The target was a Cys-rich protein from a Leptospiraceae bacterium.

Target sequence: MKVSHKAPIRISLFWIWLLTGILSLSCETFRENPELGPCKRGCVEEQNICMLQATSSAEIDLCKESLAKCILRCEREFP

Starting nanobody, numbered sequentially along the chain: DVQLVESGGGLVQPGGSLRLSCAASESISRFRIMAWYRQGPGEQRELVAVIFSMDITAYADSVKGRFTISRDNAKNMVYLLMSNLRPEDTAVYYCNRRRRTPWGQGTQVTVSS

Co-folded model of the target and the binder:
């Protein structure tokens, strides 16, 4: 007399199918603008140039202010 | 190498205004950053204003609210509009993209009564 206690759960396939569908829809709904990343990376490059020129804490603060403004501009242009 | 020529300096009374110009020998639309620096008598050259490629600007605290940096890519020009000038703004003003790039001759600004 052989009894198998492992049964494949067909409800799991439903939940897996439902989960993959929800995940796919969520990804499409919240997809990042493809130009946002390159925009922000450009801001960081310009701030790196600025920071290499800075010779005082005041000039460092100026560079950081410029970066913050640049990032906000990117987010406004590529929401 | 790019050449940068500063102009527009002069003698002005306290409270006066000047617009400095910086002419580039090459298209500035390819530069990521442009800046104005100044050097007073016996002082080190200091960063005054910066403009990023997206025209994002920032200023040294000593000039904030009085100076405006701008650029015109079509004319290959960078400007510094200086308002409400003070004696402590007296300096030779330079434009550059970075400190290690060769400096121009600069333009003298003298604020005196």
């Amino acid at each position: 007399m052989k009894v198998s206690h492992k049964a494949p759960i067909r409800i799991s396939l439903f939940w897996i199918w439902l989960l993959t569908g929800i995940l796919s829809l969520s990804c499409e709904t919240f997809r990042e603008n493809p130009e946002l990343g390159p925009c922000k990376r450009g801001c960081v490059e310009e701030q790196n140039i600025c920071m290499l020129q800075a010779t005082s804490s005041a000039e460092i603060d100026l560079c950081k202010e410029s970066l913050a403004k640049c990032i906000l501009r990117c987010e406004r242009e590529f929401p | 190498d790019v050449q940068l020529v500063e102009s527009g300096g002069g003698l002005v009374q306290p409270g006066g205004s000047l617009r400095l110009s910086c002419a580039a020998s090459e298209s500035i639309s390819r530069f990521r950053i442009m800046a104005w620096y100044r050097q007073g008598p016996g002082e080190q050259r200091e960063l005054v204003a910066v403009i990023f490629s997206m025209d994002i600007t920032a200023y040294a605290d000593s000039v904030k609210g009085r100076f405006t940096i701008s650029r015109d890519n079509a004319k290959n020009m960078v400007y510094l509009l200086m308002s409400n000038l003070r004696p402590e703004d007296t300096a030779v003003y330079y434009c550059n993209r970075r400190r290690r790039t060769p400096w121009g001759q600069g333009t003298q600004v003298t604020v005196s009564s």

All structures and outcomes here are computed predictions, and none was measured at the bench.

The first mutant combined Phe52His and Ile56Asp in the binder's CDR2, and the result was a large predicted loss against the starting design. Phe52 had packed against the target's Glu46, Ser66 and Cys70, and Ile56 against its Ser66, Lys69, Cys70 and Arg73. The mutant could not be placed reliably on the target. Two polar groups probably suited this patch poorly, since even charged residues such as lysine and arginine offer carbon chains for nonpolar packing.

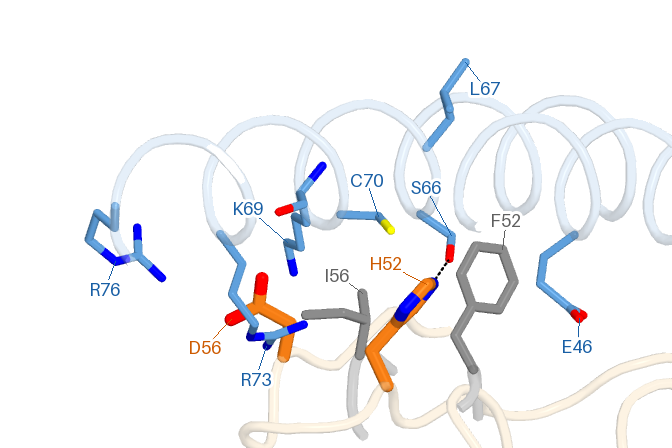
Phe52His and Ile56Asp, with old side chains in gray, new ones in orange and target residues, including Glu46, Ser66, Lys69, Cys70 and Arg73, in blue. In every panel, a dashed line is a polar contact in that particular model; only those that persist from model to model count as bonds in the text.

Met54Asp, also in CDR2 of the starting design, brought a large predicted loss. The methionine had rested against the target's Cys39 and Arg73, and its backbone had hydrogen-bonded to Arg73. Aspartate might seem a natural partner for that arginine, but no convincing complex emerged. A short, charged side chain probably could not replace methionine's long nonpolar surface.

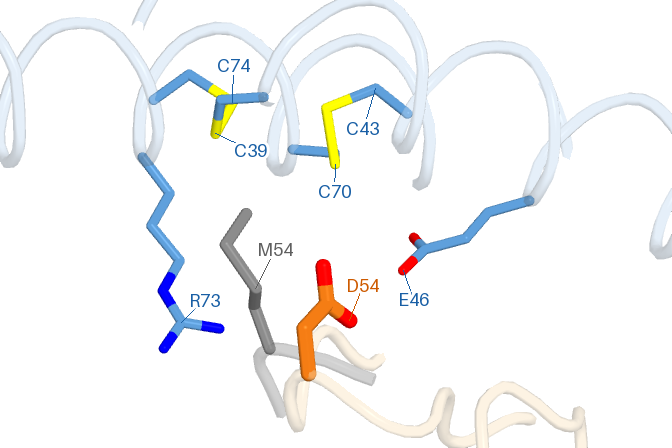
Met54Asp beside the target's Cys39, Arg73 and Cys74.

Ile33Leu, in CDR1, gave a predicted gain and became the best design so far. Isoleucine had packed against the target's Ile49 and Cys50. Leucine kept only the Cys50 contact but added a hydrogen bond from its backbone to the target's Glu46. Moving the side chain's branch one carbon outward may have let the backbone settle closer to the glutamate.

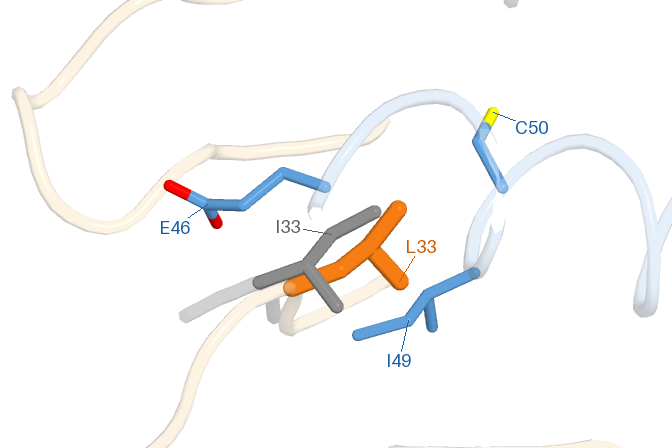
Ile33Leu with the target's Glu46, Ile49 and Cys50.

Adding Tyr59Ser in CDR2 produced a predicted gain, so the best design so far now carried both Leu33 and Ser59. Tyrosine and serine alike only grazed the target's Leu62 and Glu65, and the contacts did not explain the improvement.

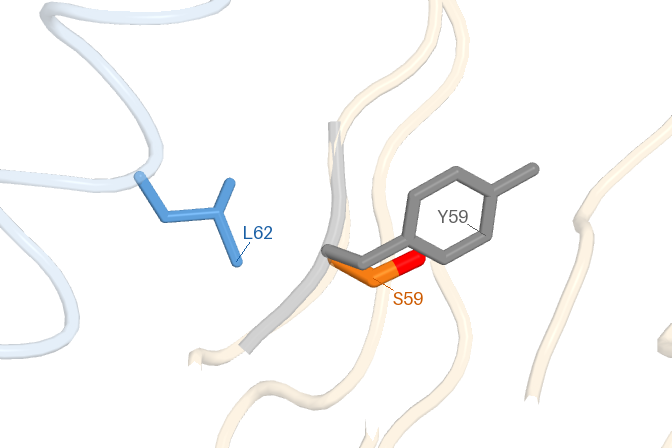
Tyr59Ser near the target's Leu62.

With Arg98Asn, in CDR3, came a large predicted loss. Like the arginine, asparagine packed against the target's Ile49 and Gln53, and it even added a hydrogen bond to Gln53. Next door, however, the binder's Arg99 lost its contact with the target's Thr55. The long arginine may have supported the loop better. A new hydrogen bond need not be a net benefit, because both partners give up bonds to water to form it.

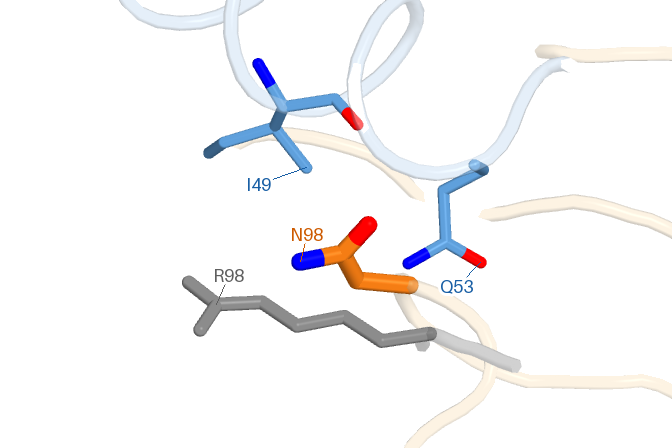
Arg98Asn with the target's Ile49 and Gln53.

The next mutant paired Phe52His with Ala58Tyr in CDR2 and showed a large predicted loss. It had no dependable binding geometry, whereas Phe52 had met the target's Glu46, Ser66 and Cys70, and Ala58 had sat against its Leu62, Glu65 and Ser66. Added polarity at one site or added bulk at the other could have been responsible. Histidine was never tried alone, so its share remained unknown.

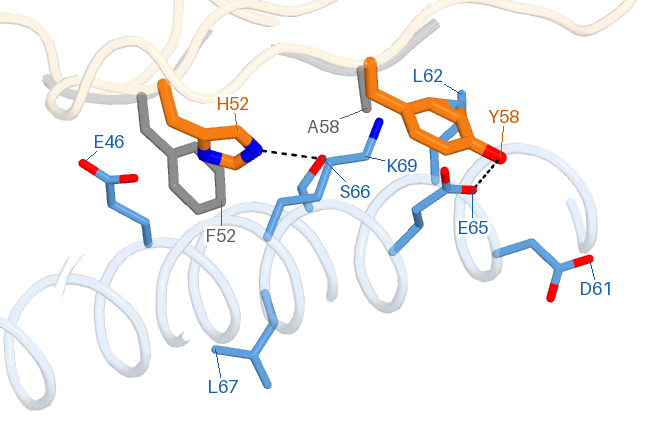
Phe52His and Ala58Tyr among the target's Glu46, Leu62, Glu65 and Ser66.

Ala58Trp, made on its own, led to a large predicted loss. Alanine's methyl group had fitted against the helical surface formed by the target's Leu62, Glu65 and Ser66, and with tryptophan the prediction found no trustworthy arrangement. The two proteins probably approached too closely here to admit a double ring.

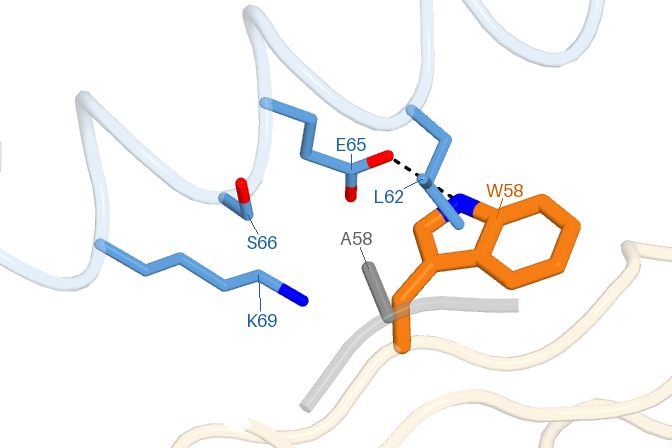
Ala58Trp beside the target's Leu62, Glu65, Ser66 and Lys69.

Leu33Arg in CDR1 and Ile56Arg in CDR2 together caused a large predicted loss. Leu33 had touched the target's Cys50 and bonded through its backbone to Glu46, while Ile56 had lain against the target's Ser66, Lys69, Cys70 and Arg73. The mutant's placement was too uncertain to show new contacts. Both changes exchanged compact hydrophobic groups for long, positive ones, and Arg56 may also have been repelled by the target's lysine and arginine, but their effects could not be separated.

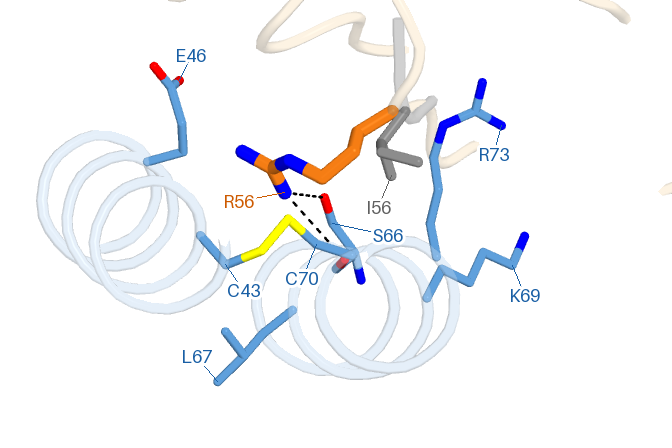
Ile56Arg with the target's Ser66, Lys69, Cys70 and Arg73.

For Met54Phe with Thr57Ser, both in CDR2, the outcome was a large predicted loss. Phe54 retained methionine's contacts with the target's Cys39 and Arg73 but not Cys74, and Ser57 preserved the backbone hydrogen bond to the target's Lys69. Elsewhere, the binder's Leu33 gained packing against the target's Ile49, as did its Phe52 against Gln47 and Cys50. Meanwhile, the binder's Arg32 and Ile56 parted from the target's Ile49 and Ser66, respectively, and Leu33 lost its bond to Glu46. This spread of effects suggested that the pair had shifted how the nanobody sat.

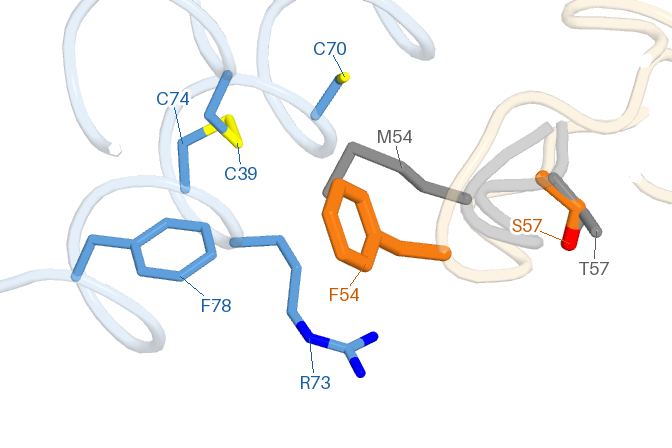
Met54Phe and Thr57Ser with the target's Cys39, Cys70, Arg73 and Cys74.

Arg99Trp, in CDR3, resulted in a large predicted loss. The arginine had made two hydrogen bonds with the target's Gln53, packed against Gln53 and Thr55, and formed a salt bridge with Glu59. No credible complex was found with tryptophan, whose rigid, uncharged ring probably could not reproduce that polar network.

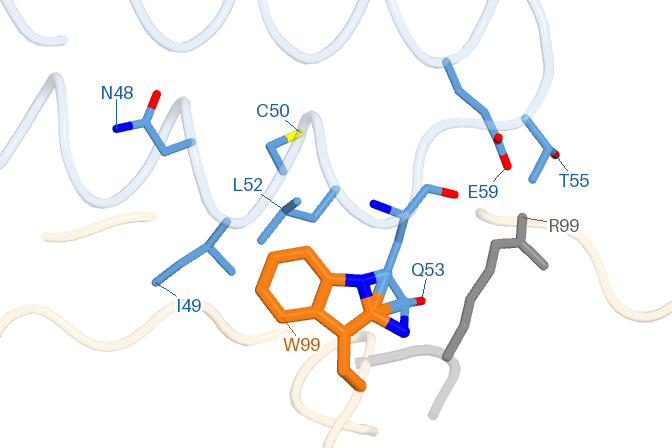
Arg99Trp near the target's Gln53, Thr55 and Glu59.

Arg32Lys in CDR1 and Phe52Leu in CDR2 yielded a predicted gain, and both joined Leu33 and Ser59 in the best design so far. Lys32 still packed against the target's Glu46 and Ile49 but gave up arginine's packing and salt bridge with Glu45. Leu52 reached the same target residues as phenylalanine (Glu46, Ser66 and Cys70), so these contacts did not require an aromatic ring. In the binder's framework, Leu47 gained a contact with the target's Leu62, while its CDR2 residues Met54 and Ile56 lost theirs with Cys74 and Ser66, respectively. The overall fit may have been easier, although neither change could be credited alone.

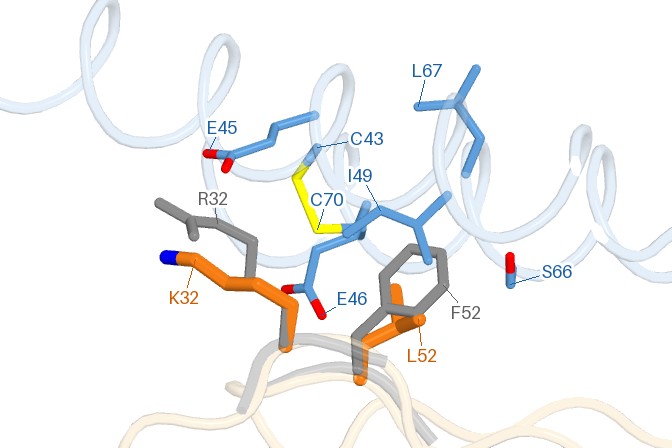
Arg32Lys and Phe52Leu with the target's Glu45, Glu46, Ile49, Ser66 and Cys70.

Leu33Ile restored the original CDR1 residue and gave a predicted loss. In this background, both side chains packed against the target's Ile49 and Cys50, but the backbone hydrogen bond to Glu46 disappeared with isoleucine, and the binder's Lys32 lost contact with Ile49. Leucine had now been preferred in two backgrounds, supporting the idea that it helped position the backbone.

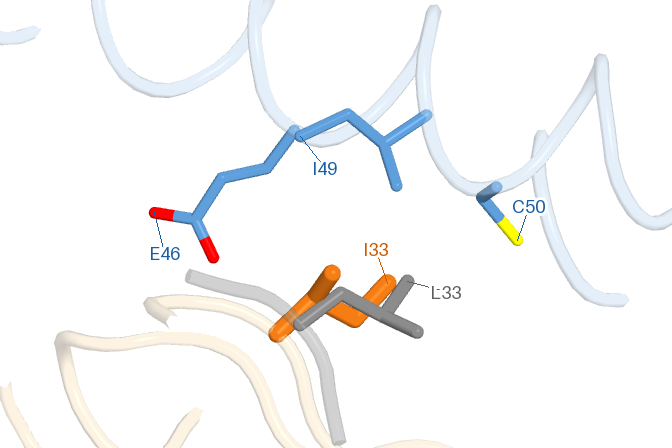
Leu33Ile beside the target's Glu46, Ile49 and Cys50.

Ile56Val, in CDR2, left the prediction essentially unchanged, and isoleucine was kept. Valine, one carbon smaller but similarly branched and nonpolar, met the same target residues: Lys69, Cys70 and Arg73. The extra carbon apparently contributed little.

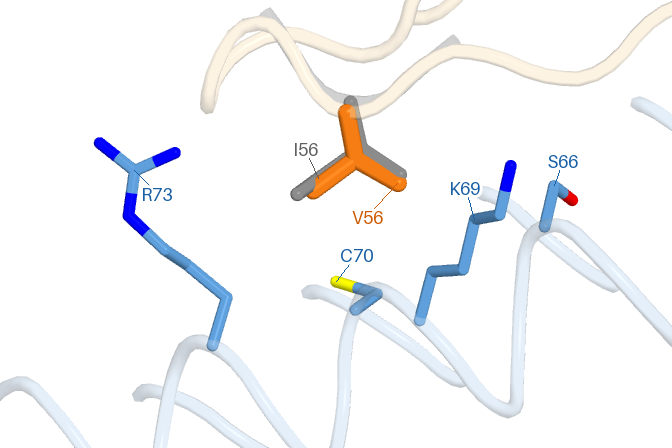
Ile56Val with the target's Ser66, Lys69, Cys70 and Arg73.

Leu52Ala, in the same loop, produced a large predicted loss. Where leucine had packed against the target's Glu46, Ser66 and Cys70, alanine merely brushed the first two. The binder's Leu33 also lost its backbone bond to Glu46, and new packing and a salt bridge between its Lys32 and the target's Glu45 did not compensate. Position 52 seemed to need enough nonpolar bulk to fill this space.

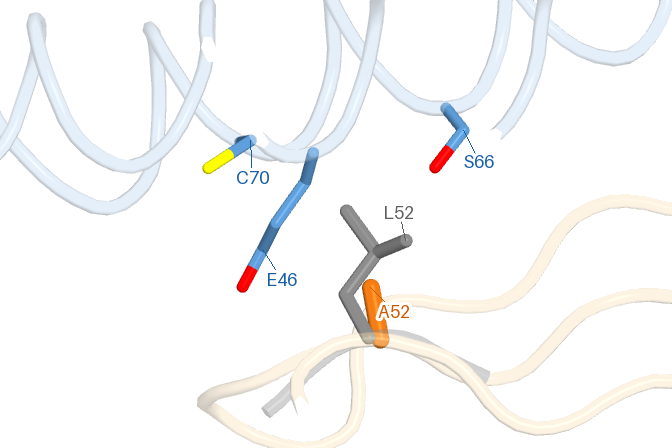
Leu52Ala with the target's Glu46, Ser66 and Cys70.

When Ala58Ile was introduced into CDR2, a large predicted loss followed. Alanine had nestled against the target's Leu62, Glu65 and Ser66, but the isoleucine mutant could not be positioned with confidence. Taken with the tryptophan and tyrosine mutants, this pointed to a size limit that applied to aliphatic and aromatic side chains alike.

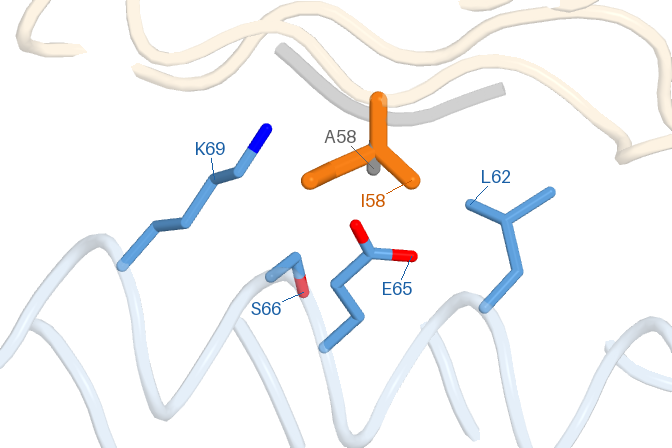
Ala58Ile near the target's Leu62, Glu65, Ser66 and Lys69.

Arg98Gly, in CDR3, registered a large predicted loss. Without a side chain, the residue scarcely reached the target's Ile49 and Gln53, against which arginine had packed. The binder's Leu33 and Arg99 lost their backbone hydrogen bonds to the target's Glu46 and Gln53, respectively, although its Lys32 picked up a contact with Glu45. As with asparagine, the missing length probably mattered, and glycine may also have loosened the loop.

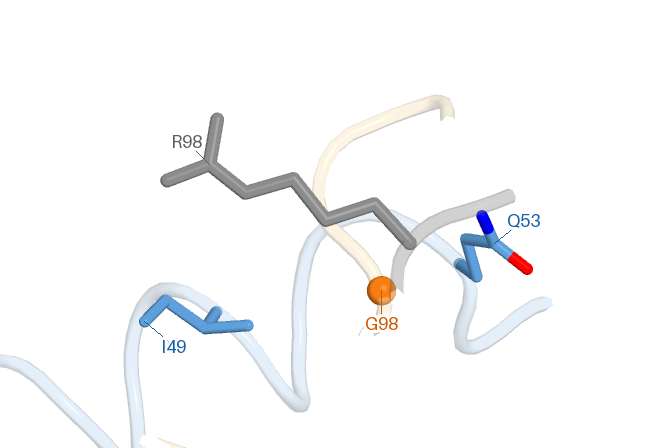
Arg98Gly with the target's Ile49 and Gln53.

The best design overall carried Arg32Lys, Ile33Leu, Phe52Leu and Tyr59Ser. It represented a large predicted gain over the starting nanobody, and its interface was modelled with confidence.

Final sequence: DVQLVESGGGLVQPGGSLRLSCAASESISRFKLMAWYRQGPGEQRELVAVILSMDITASADSVKGRFTISRDNAKNMVYLLMSNLRPEDTAVYYCNRRRRTPWGQGTQVTVSS

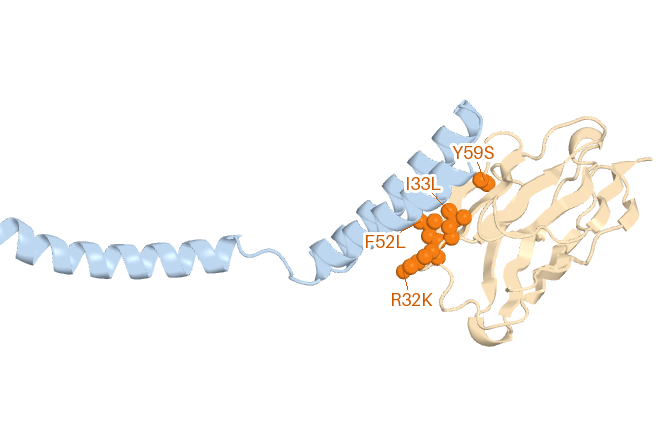
The whole final complex, with the target in pale blue, the binder in pale orange and the side chains that differ from the start as orange spheres.

Against this largely helical site, the predictions favored nonpolar side chains of well-matched size. In CDR1, that meant leucine at 33, covering the target's Ile49 and Cys50 with its backbone bonded to Glu46. In CDR2, it meant leucine at 52 (tested together with lysine at 32), methionine at 54, isoleucine or valine at 56, and a small alanine at 58. Serine was preferred to tyrosine at 59 for no evident reason, and in CDR3 the arginines at 98 and 99 outdid every replacement tried beside the target's Gln53. The binder's Leu47 and Val50 against the target's Leu62, its Ser53 and Thr57 bonded to Glu46 and Lys69, and its Lys64 paired with Glu65 completed the modelled interface, though none was varied alone.

The predictions disfavored enlarging binder position 58, shrinking 52 to alanine, shortening 98 or placing tryptophan at 99. They also went against every mutant that put a charge at 33, 54 or 56, even where the target offered an opposite charge nearby.